# Changing a minibinder against a YebG family protein

Our target was a YebG family protein from Gammaproteobacteria.

Target sequence: MIEIEYIVKDSKGVERLRTTEKKEADAYDRILDNAERLAELLRSDQVLPTLPETDLEELTIYLARNARDIERILKGKPVERETSGSTGESDKVTPIKTTG

Starting binder: NPNMTLEVAVERAPAAGAGGDGAYPYYATITLVASAEDADAFARWFIRFLEEYQVRRFQISIKRRVIRYRIPFRSEEEARRFVRRFLRRYRAQ

Co-folded model of the target and the binder:
């Protein structure tokens, strides 16, 4: 069995991820590709034209990494985030009454 | 295949200090520019070649359509021998 190491690079050739898991590498490559497409759209439409390039990269990678949440927001759906240290959500009303 | 570009080289690691890099300072490097489909087909063929050659480990660098395989060797002669065998087999298919 051959040991394979996957290295994922951004458009500038900088190493962003190193893993032995092909699925993780492919997923991250897709994130970087989508982030580049988002950045190009923002540049083309001159959205925030004074934003430094490194900040634009950070923003677009964040958006691409969280694409599911972004899609839900754009469709008017709630974004469910884990609540730290708690099961926090109240189900529907299911009261426990001591009187019966 | 006019839609696939393949380059082959033997390279020396720029820094010899890391344990693994220091022990295997030479690389046979195969750089592929192709569609996802062609890259997958090449990968399947190439992995079988590496198994026949008894390669134990290698690296793949991925940048969208640019894929670079780096196979480590202890000496330049070993890396160049690998490249010659690879080119012979690749051109024969």
């Amino acid at each position: 069995m051959i040991e394979i190491e996957y290295i994922v690079k951004d458009s500038k050739g900088v190493e962003r991820l190193r893993t032995t898991e092909k699925k993780e590498a492919d997923a991250y490559d897709r994130i970087l590709d989508n982030a580049e497409r988002l950045a190009e759209l923002l540049r083309s439409d001159q959205v925030l034209p004074t934003l430094p390039e490194t900040d634009l990269e950070e923003l677009t990678i964040y958006l691409a990494r969280n694409a599911r949440d972004i899609e839900r927001i754009l469709k008017g759906k709630p974004v469910e985030r884990e609540t730290s240290g708690s099961t926090g959500e109240s189900d529907k009303v299911t009261p426990i009454k001591t009187t019966g | 295949n006019p839609n696939m570009t393949l380059e082959v080289a033997v390279e020396r690691a720029p820094a010899a200090g890391a344990g693994g890099d220091g022990a295997y300072p030479y690389y046979a490097t195969i750089t592929l520019v192709a569609s996802a489909e062609d890259a997958d087909a090449f990968a399947r063929w190439f992995i079988r070649f590496l198994e026949e050659y008894q390669v134990r480990r290698f690296q793949i660098s991925i940048k969208r359509r640019v894929i670079r395989y780096r196979i480590p060797f202890r000496s330049e002669e070993e890396a160049r021998r690998f490249v010659r065998r690879f080119l012979r087999r690749y051109r024969a298919q």

Every structure and binding effect here was computed, and none was measured.

## The binder's third strand and its surroundings

The first trial was K63→I. On the binder's third strand, K63 rested against target S11 and hydrogen-bonded to its backbone. The prediction against this target: probable impairment. No reliable pose emerged, but isoleucine has no polar tip, so the loss of that hydrogen bond was a plausible cause. The starting binder remained the incumbent, the design to beat.

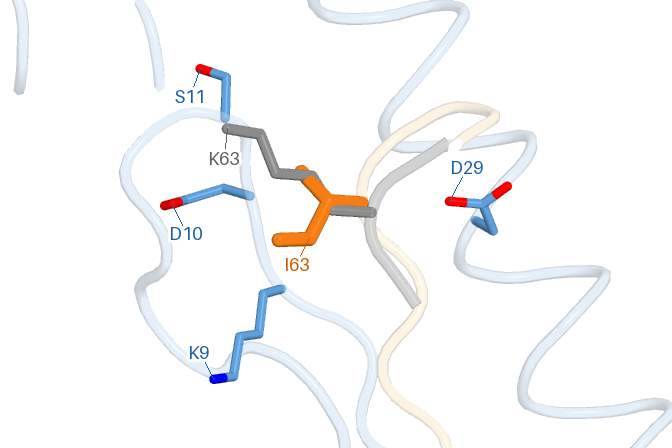
K63→I near target K9, D10, S11 and D29, with the old side chain gray, the new one orange and target residues blue. Dashes in these pictures mark polar contacts in a single prediction; some don't hold up in repeat predictions, and the text doesn't count them.

Next came I47→K/R57→M. On the binder's first helix, I47 grazed target I2 and I4, while R57 on the strand lay against target E3. This variant was predicted to bind about as well as the incumbent, and was not kept. K47 found no steady contact, and the pose shifted so that M57 touched target I4 and paired its backbone with E3 and E5. Binder Y53 and V55 gained contacts as E51, R56 and F58 lost some, perhaps an even trade.

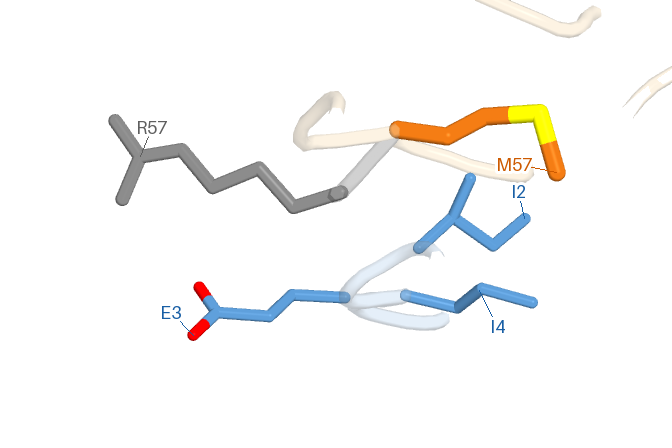
R57→M near target I2, E3 and I4, with the old binder laid onto the new pose.

R56→F changed a loop residue whose backbone hydrogen-bonded to that of target E3. For this binder, the change was predicted to hinder binding severely. There was no trustworthy pose, and a backbone bond alone did not explain why the side chain mattered.

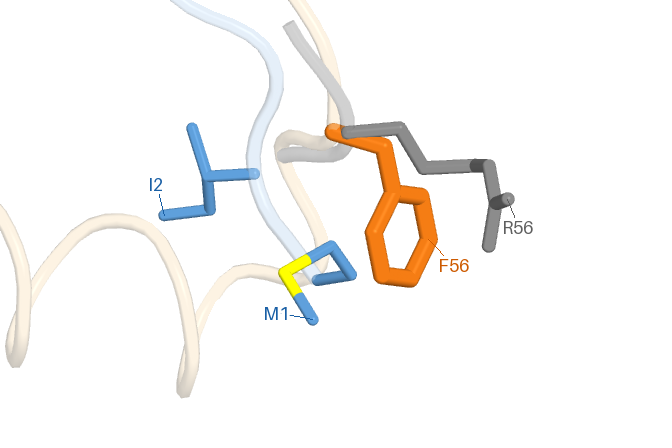
R56→F beside target M1 and I2.

## Around the strand's pairing with target I7 and K9

Then came I62→V. Binder I62 paired its backbone with target I7 and K9 and leaned on D29 in a target helix. The computed verdict: probable impairment. The pose was uncertain, though valine, one carbon smaller, may have filled the space beside that helix less well.

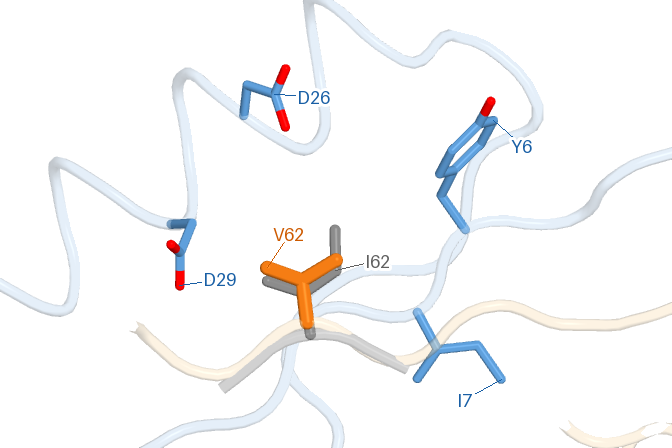
I62→V among target Y6, I7, D26 and D29.

Next door, S61→K replaced a serine that only brushed target I7 and K9. With this change, the binder was expected to hold the target far more loosely. It could not be placed reliably, but repulsion between the new lysine and target K9 was a reasonable guess.

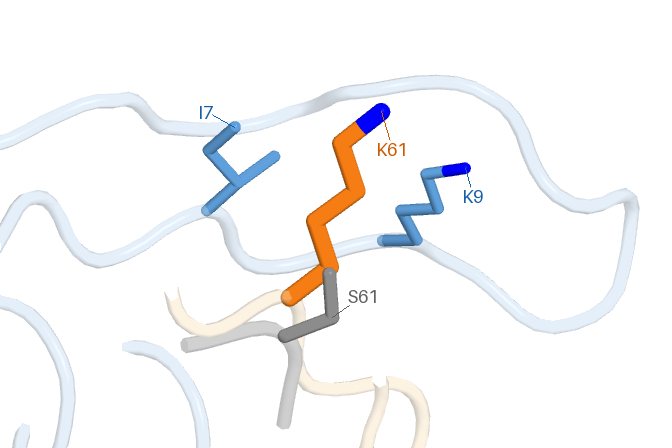
S61→K beside target I7 and K9.

I62→H returned to the isoleucine that lay against target D29. For this binder, histidine was modelled to hinder binding greatly. No dependable pose resulted. A flat, polar ring was presumably a poor substitute for a branched hydrocarbon.

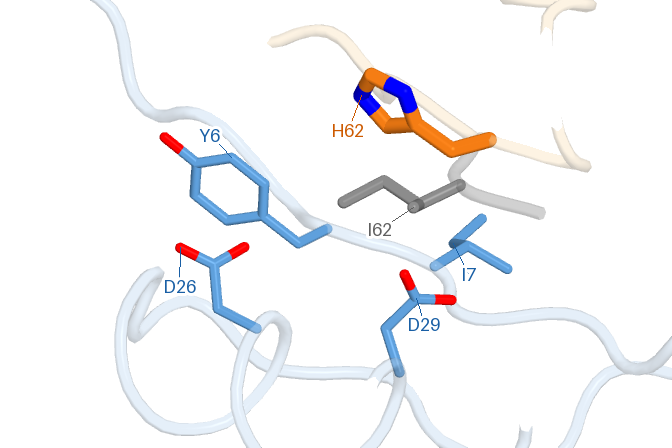
I62→H with target Y6, I7, D26 and D29.

## Along the strand, the loop and the first helix

F58→S/I62→V altered two strand positions. Binder F58 sat against target I2 and I4 and paired its backbone with E3 and E5, while I62 met target I7, K9 and D29. The prediction for the pair: probable impairment, and a large one. The pose was unresolved. Since valine alone had cost less, stripping the hydrophobic side chain from position 58 probably added to the damage.

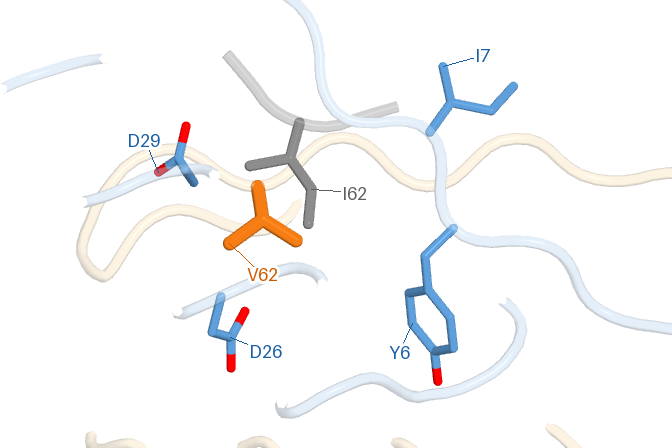
I62→V, one of the paired changes, near target Y6, I7, D26 and D29.

V55→L enlarged a binder loop residue that scarcely reached target I2. This variant was predicted to bind much more loosely. It gave no credible pose, and such a faint original contact left the result unexplained.

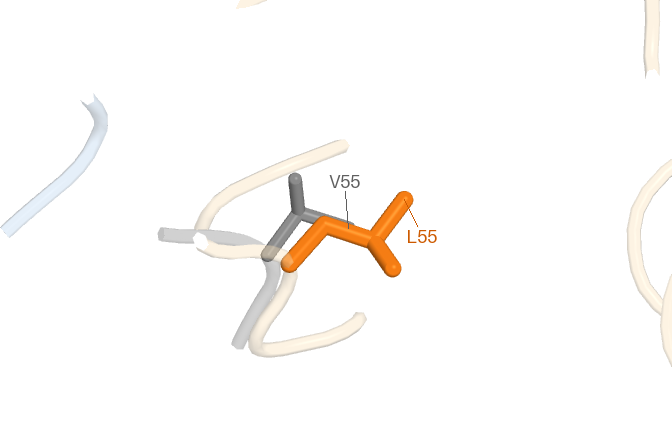
V55→L, with no target residue close enough to be drawn.

In Q59→Y/I62→R, the outgoing glutamine hydrogen-bonded to target E5 and touched I7, and the isoleucine was again the one beside target D29. For this binder, the pair was expected to hinder binding badly. No pose could be trusted. A lost hydrogen bond or a long, charged side chain at position 62 might have been responsible, but the trial could not separate them.

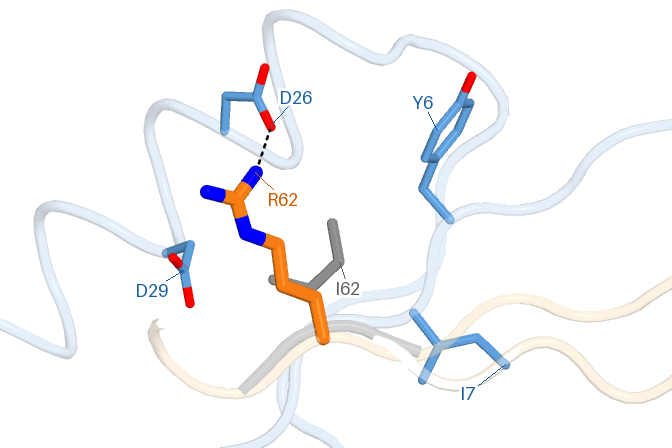
I62→R near target Y6, I7, D26 and D29.

I47→V trimmed the binder helix residue that skimmed target I2 and I4. The modelled effect: probable impairment. The pose was in doubt, and those slight contacts offered little explanation.

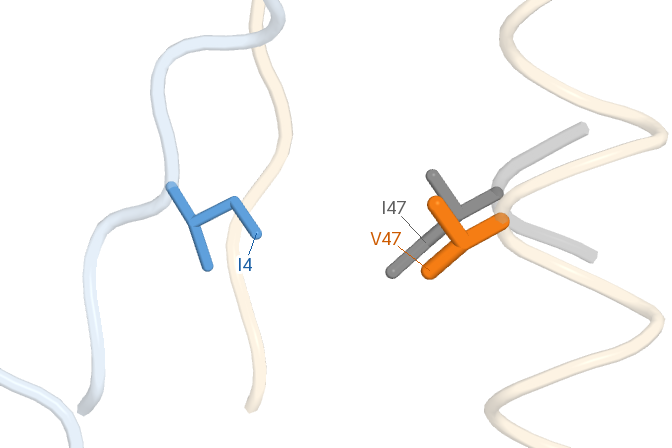
I47→V beside target I4.

I60→T brought us to the middle of the strand, where I60 nestled against target I4 and Y6 and paired its backbone with E5 and I7. With threonine, the binder was predicted to bind far more loosely. No firm pose emerged. Threonine is also branched and suits strands, so the likelier problem was a smaller, more polar side chain facing a hydrophobic patch.

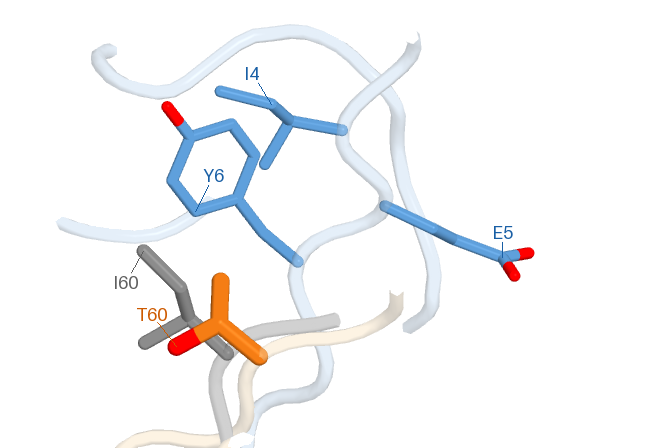
I60→T against target I4, E5 and Y6.

F58→R/Q59→F replaced both the ring that covered target I2 and I4 and the amide that bonded to target E5. For this binder, the combination was computed to hinder binding heavily. There was no reliable pose. Charge beside two isoleucines and the loss of a hydrogen bond were both suspects, and neither was tested alone.

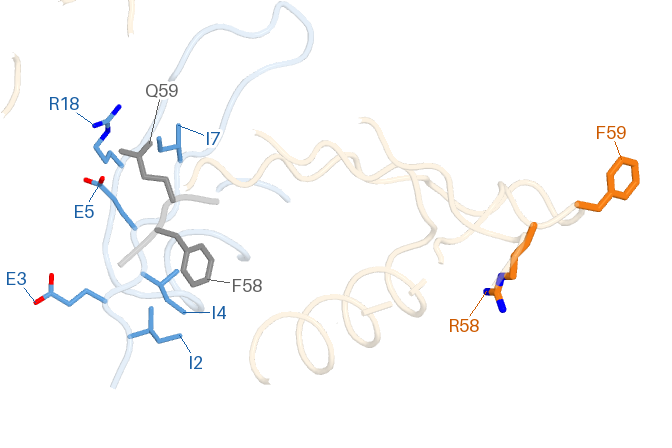
F58→R/Q59→F laid onto the earlier design's pose, near target I2, E3, I4, E5, I7 and R18.

## The two ends of the strand

K63→L revisited the lysine that touched target S11 and bonded to its backbone. The prediction: probable impairment. Leucine still lay against S11, but the hydrogen bond was gone, as was one from the backbone of binder R64 to target D29. Together with the isoleucine result, this suggested that nonpolar contact was not enough at this target loop.

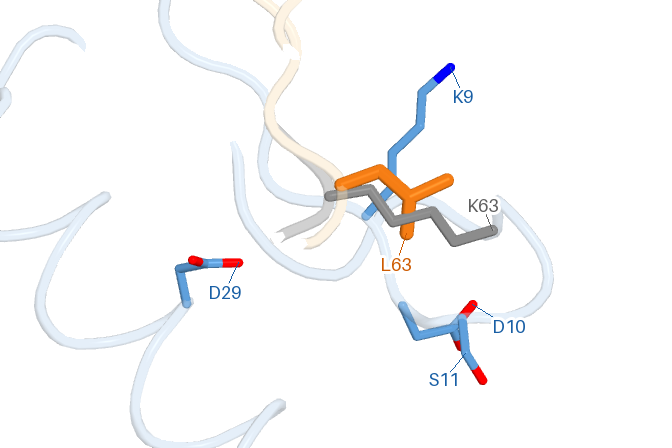
K63→L near target K9, D10, S11 and D29.

F58→Y added a single hydroxyl to the ring resting on target I2 and I4. This binder was expected to grip the target far more loosely. With no dependable pose, we could only infer that the site tolerated extra length or polarity poorly.

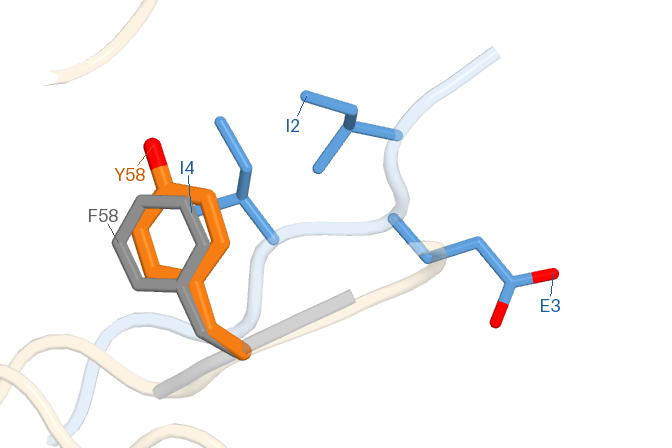
F58→Y beside target I2, E3 and I4.

K63→Q put a neutral amide in place of the lysine bonded to the backbone of target S11. For this binder, the change was predicted to help binding, and the variant became the incumbent. Q63 kept that hydrogen bond and settled against target K9 and G13. Nearby, binder S61 gained contact with target I7, and R64 with target S11, while I62 lost its packing on target D29 and R64 its backbone bond there. Glutamine may have supplied the hydrogen bond that isoleucine and leucine could not, without bringing positive charge near target K9.

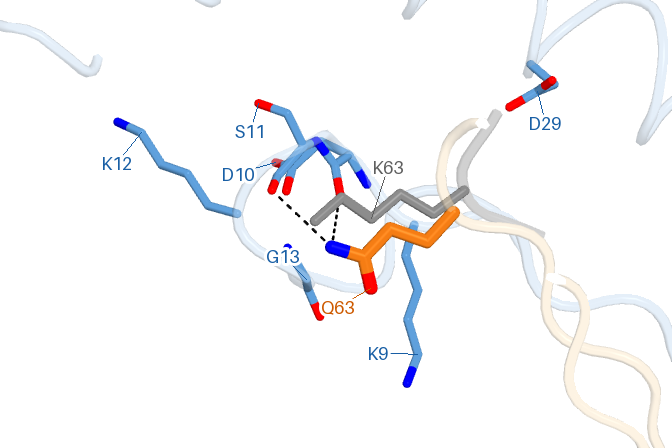
K63→Q among target K9, D10, S11, K12, G13 and D29.

On that background, F58→L exchanged the ring over target I2 and I4 for a smaller, branched side chain. The computed verdict: probable improvement, so leucine joined Q63 in the incumbent. L58 preserved the backbone pairing and the contact with target I4, while binder L50 now reached target I2. Binder R57 eased away from target E3, and binder R70 came close to the like-charged target K9. Leucine perhaps kept the site hydrophobic, as serine, arginine and tyrosine would have done less well, while leaving room for the helix.

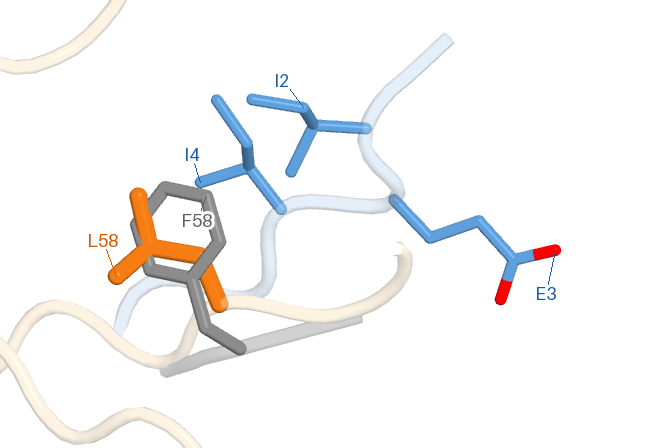
F58→L beside target I2, E3 and I4.

Next was R57→W/S61→E. In the incumbent, R57 only grazed target I2 and E3, and S61 touched target I7. With both changes, the binder was predicted to bind more tightly, and both were kept. W57 lay against target E5, while E61 touched target I7 and K9 and formed a salt bridge with K9. Binder I62 regained target D29, and binder R70 was no longer close to target K9. Charge pairing was an attractive explanation, given how lysine had fared at position 61, but neither change could be credited alone.

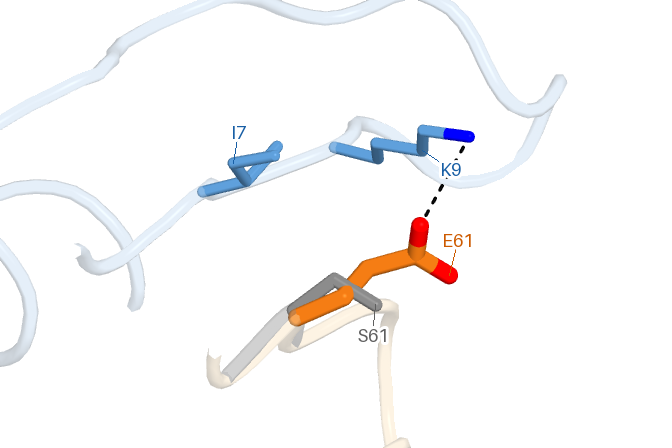
S61→E beside target I7 and K9.

## The interface as a whole

The best design of the series carried R57→W/F58→L/S61→E/K63→Q. It was predicted to bind far better than the start, with a confidently modelled interface.

Final binder: NPNMTLEVAVERAPAAGAGGDGAYPYYATITLVASAEDADAFARWFIRFLEEYQVRWLQIEIQRRVIRYRIPFRSEEEARRFVRRFLRRYRAQ

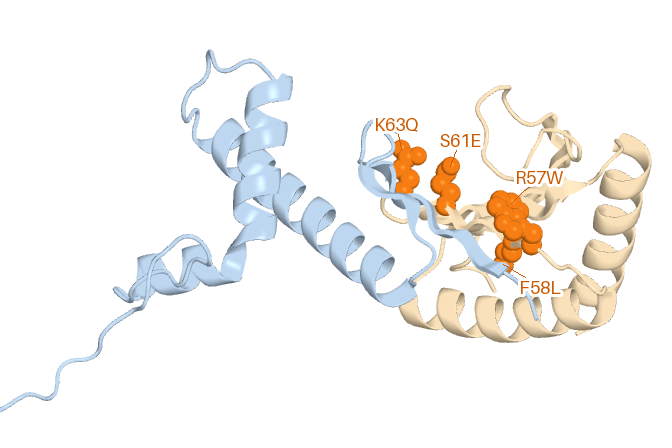
The whole final complex, with the target pale blue, the binder pale orange and side chains that differ from the start as orange spheres.

So what did this target want? The predictions favored a binder strand laid alongside the target's own, with backbone hydrogen bonds from binder positions 56, 58, 60 and 62 to target E3, E5, I7 and K9. Side chains alternate along a strand, and the two faces had different tastes. One favored closely fitted hydrocarbons: leucine at 58 against target I4, isoleucine at 60 against target I4 and Y6, and isoleucine at 62 beside target D29. Binder L50 and E51 covered target I2 from the helix.

On the other face, the predictions favored polar partners: glutamine at 59 for target E5, glutamine at 63 for the target backbone at D10 and S11, and glutamate at 61 for target K9, though that was only tested together with tryptophan at 57. They argued against lysine at 61, purely hydrophobic side chains at 63, polar ones at 58, 60 or 62, and trimming I47 or I62. They also favored keeping binder V55 and R56, which mattered more than their contacts suggested.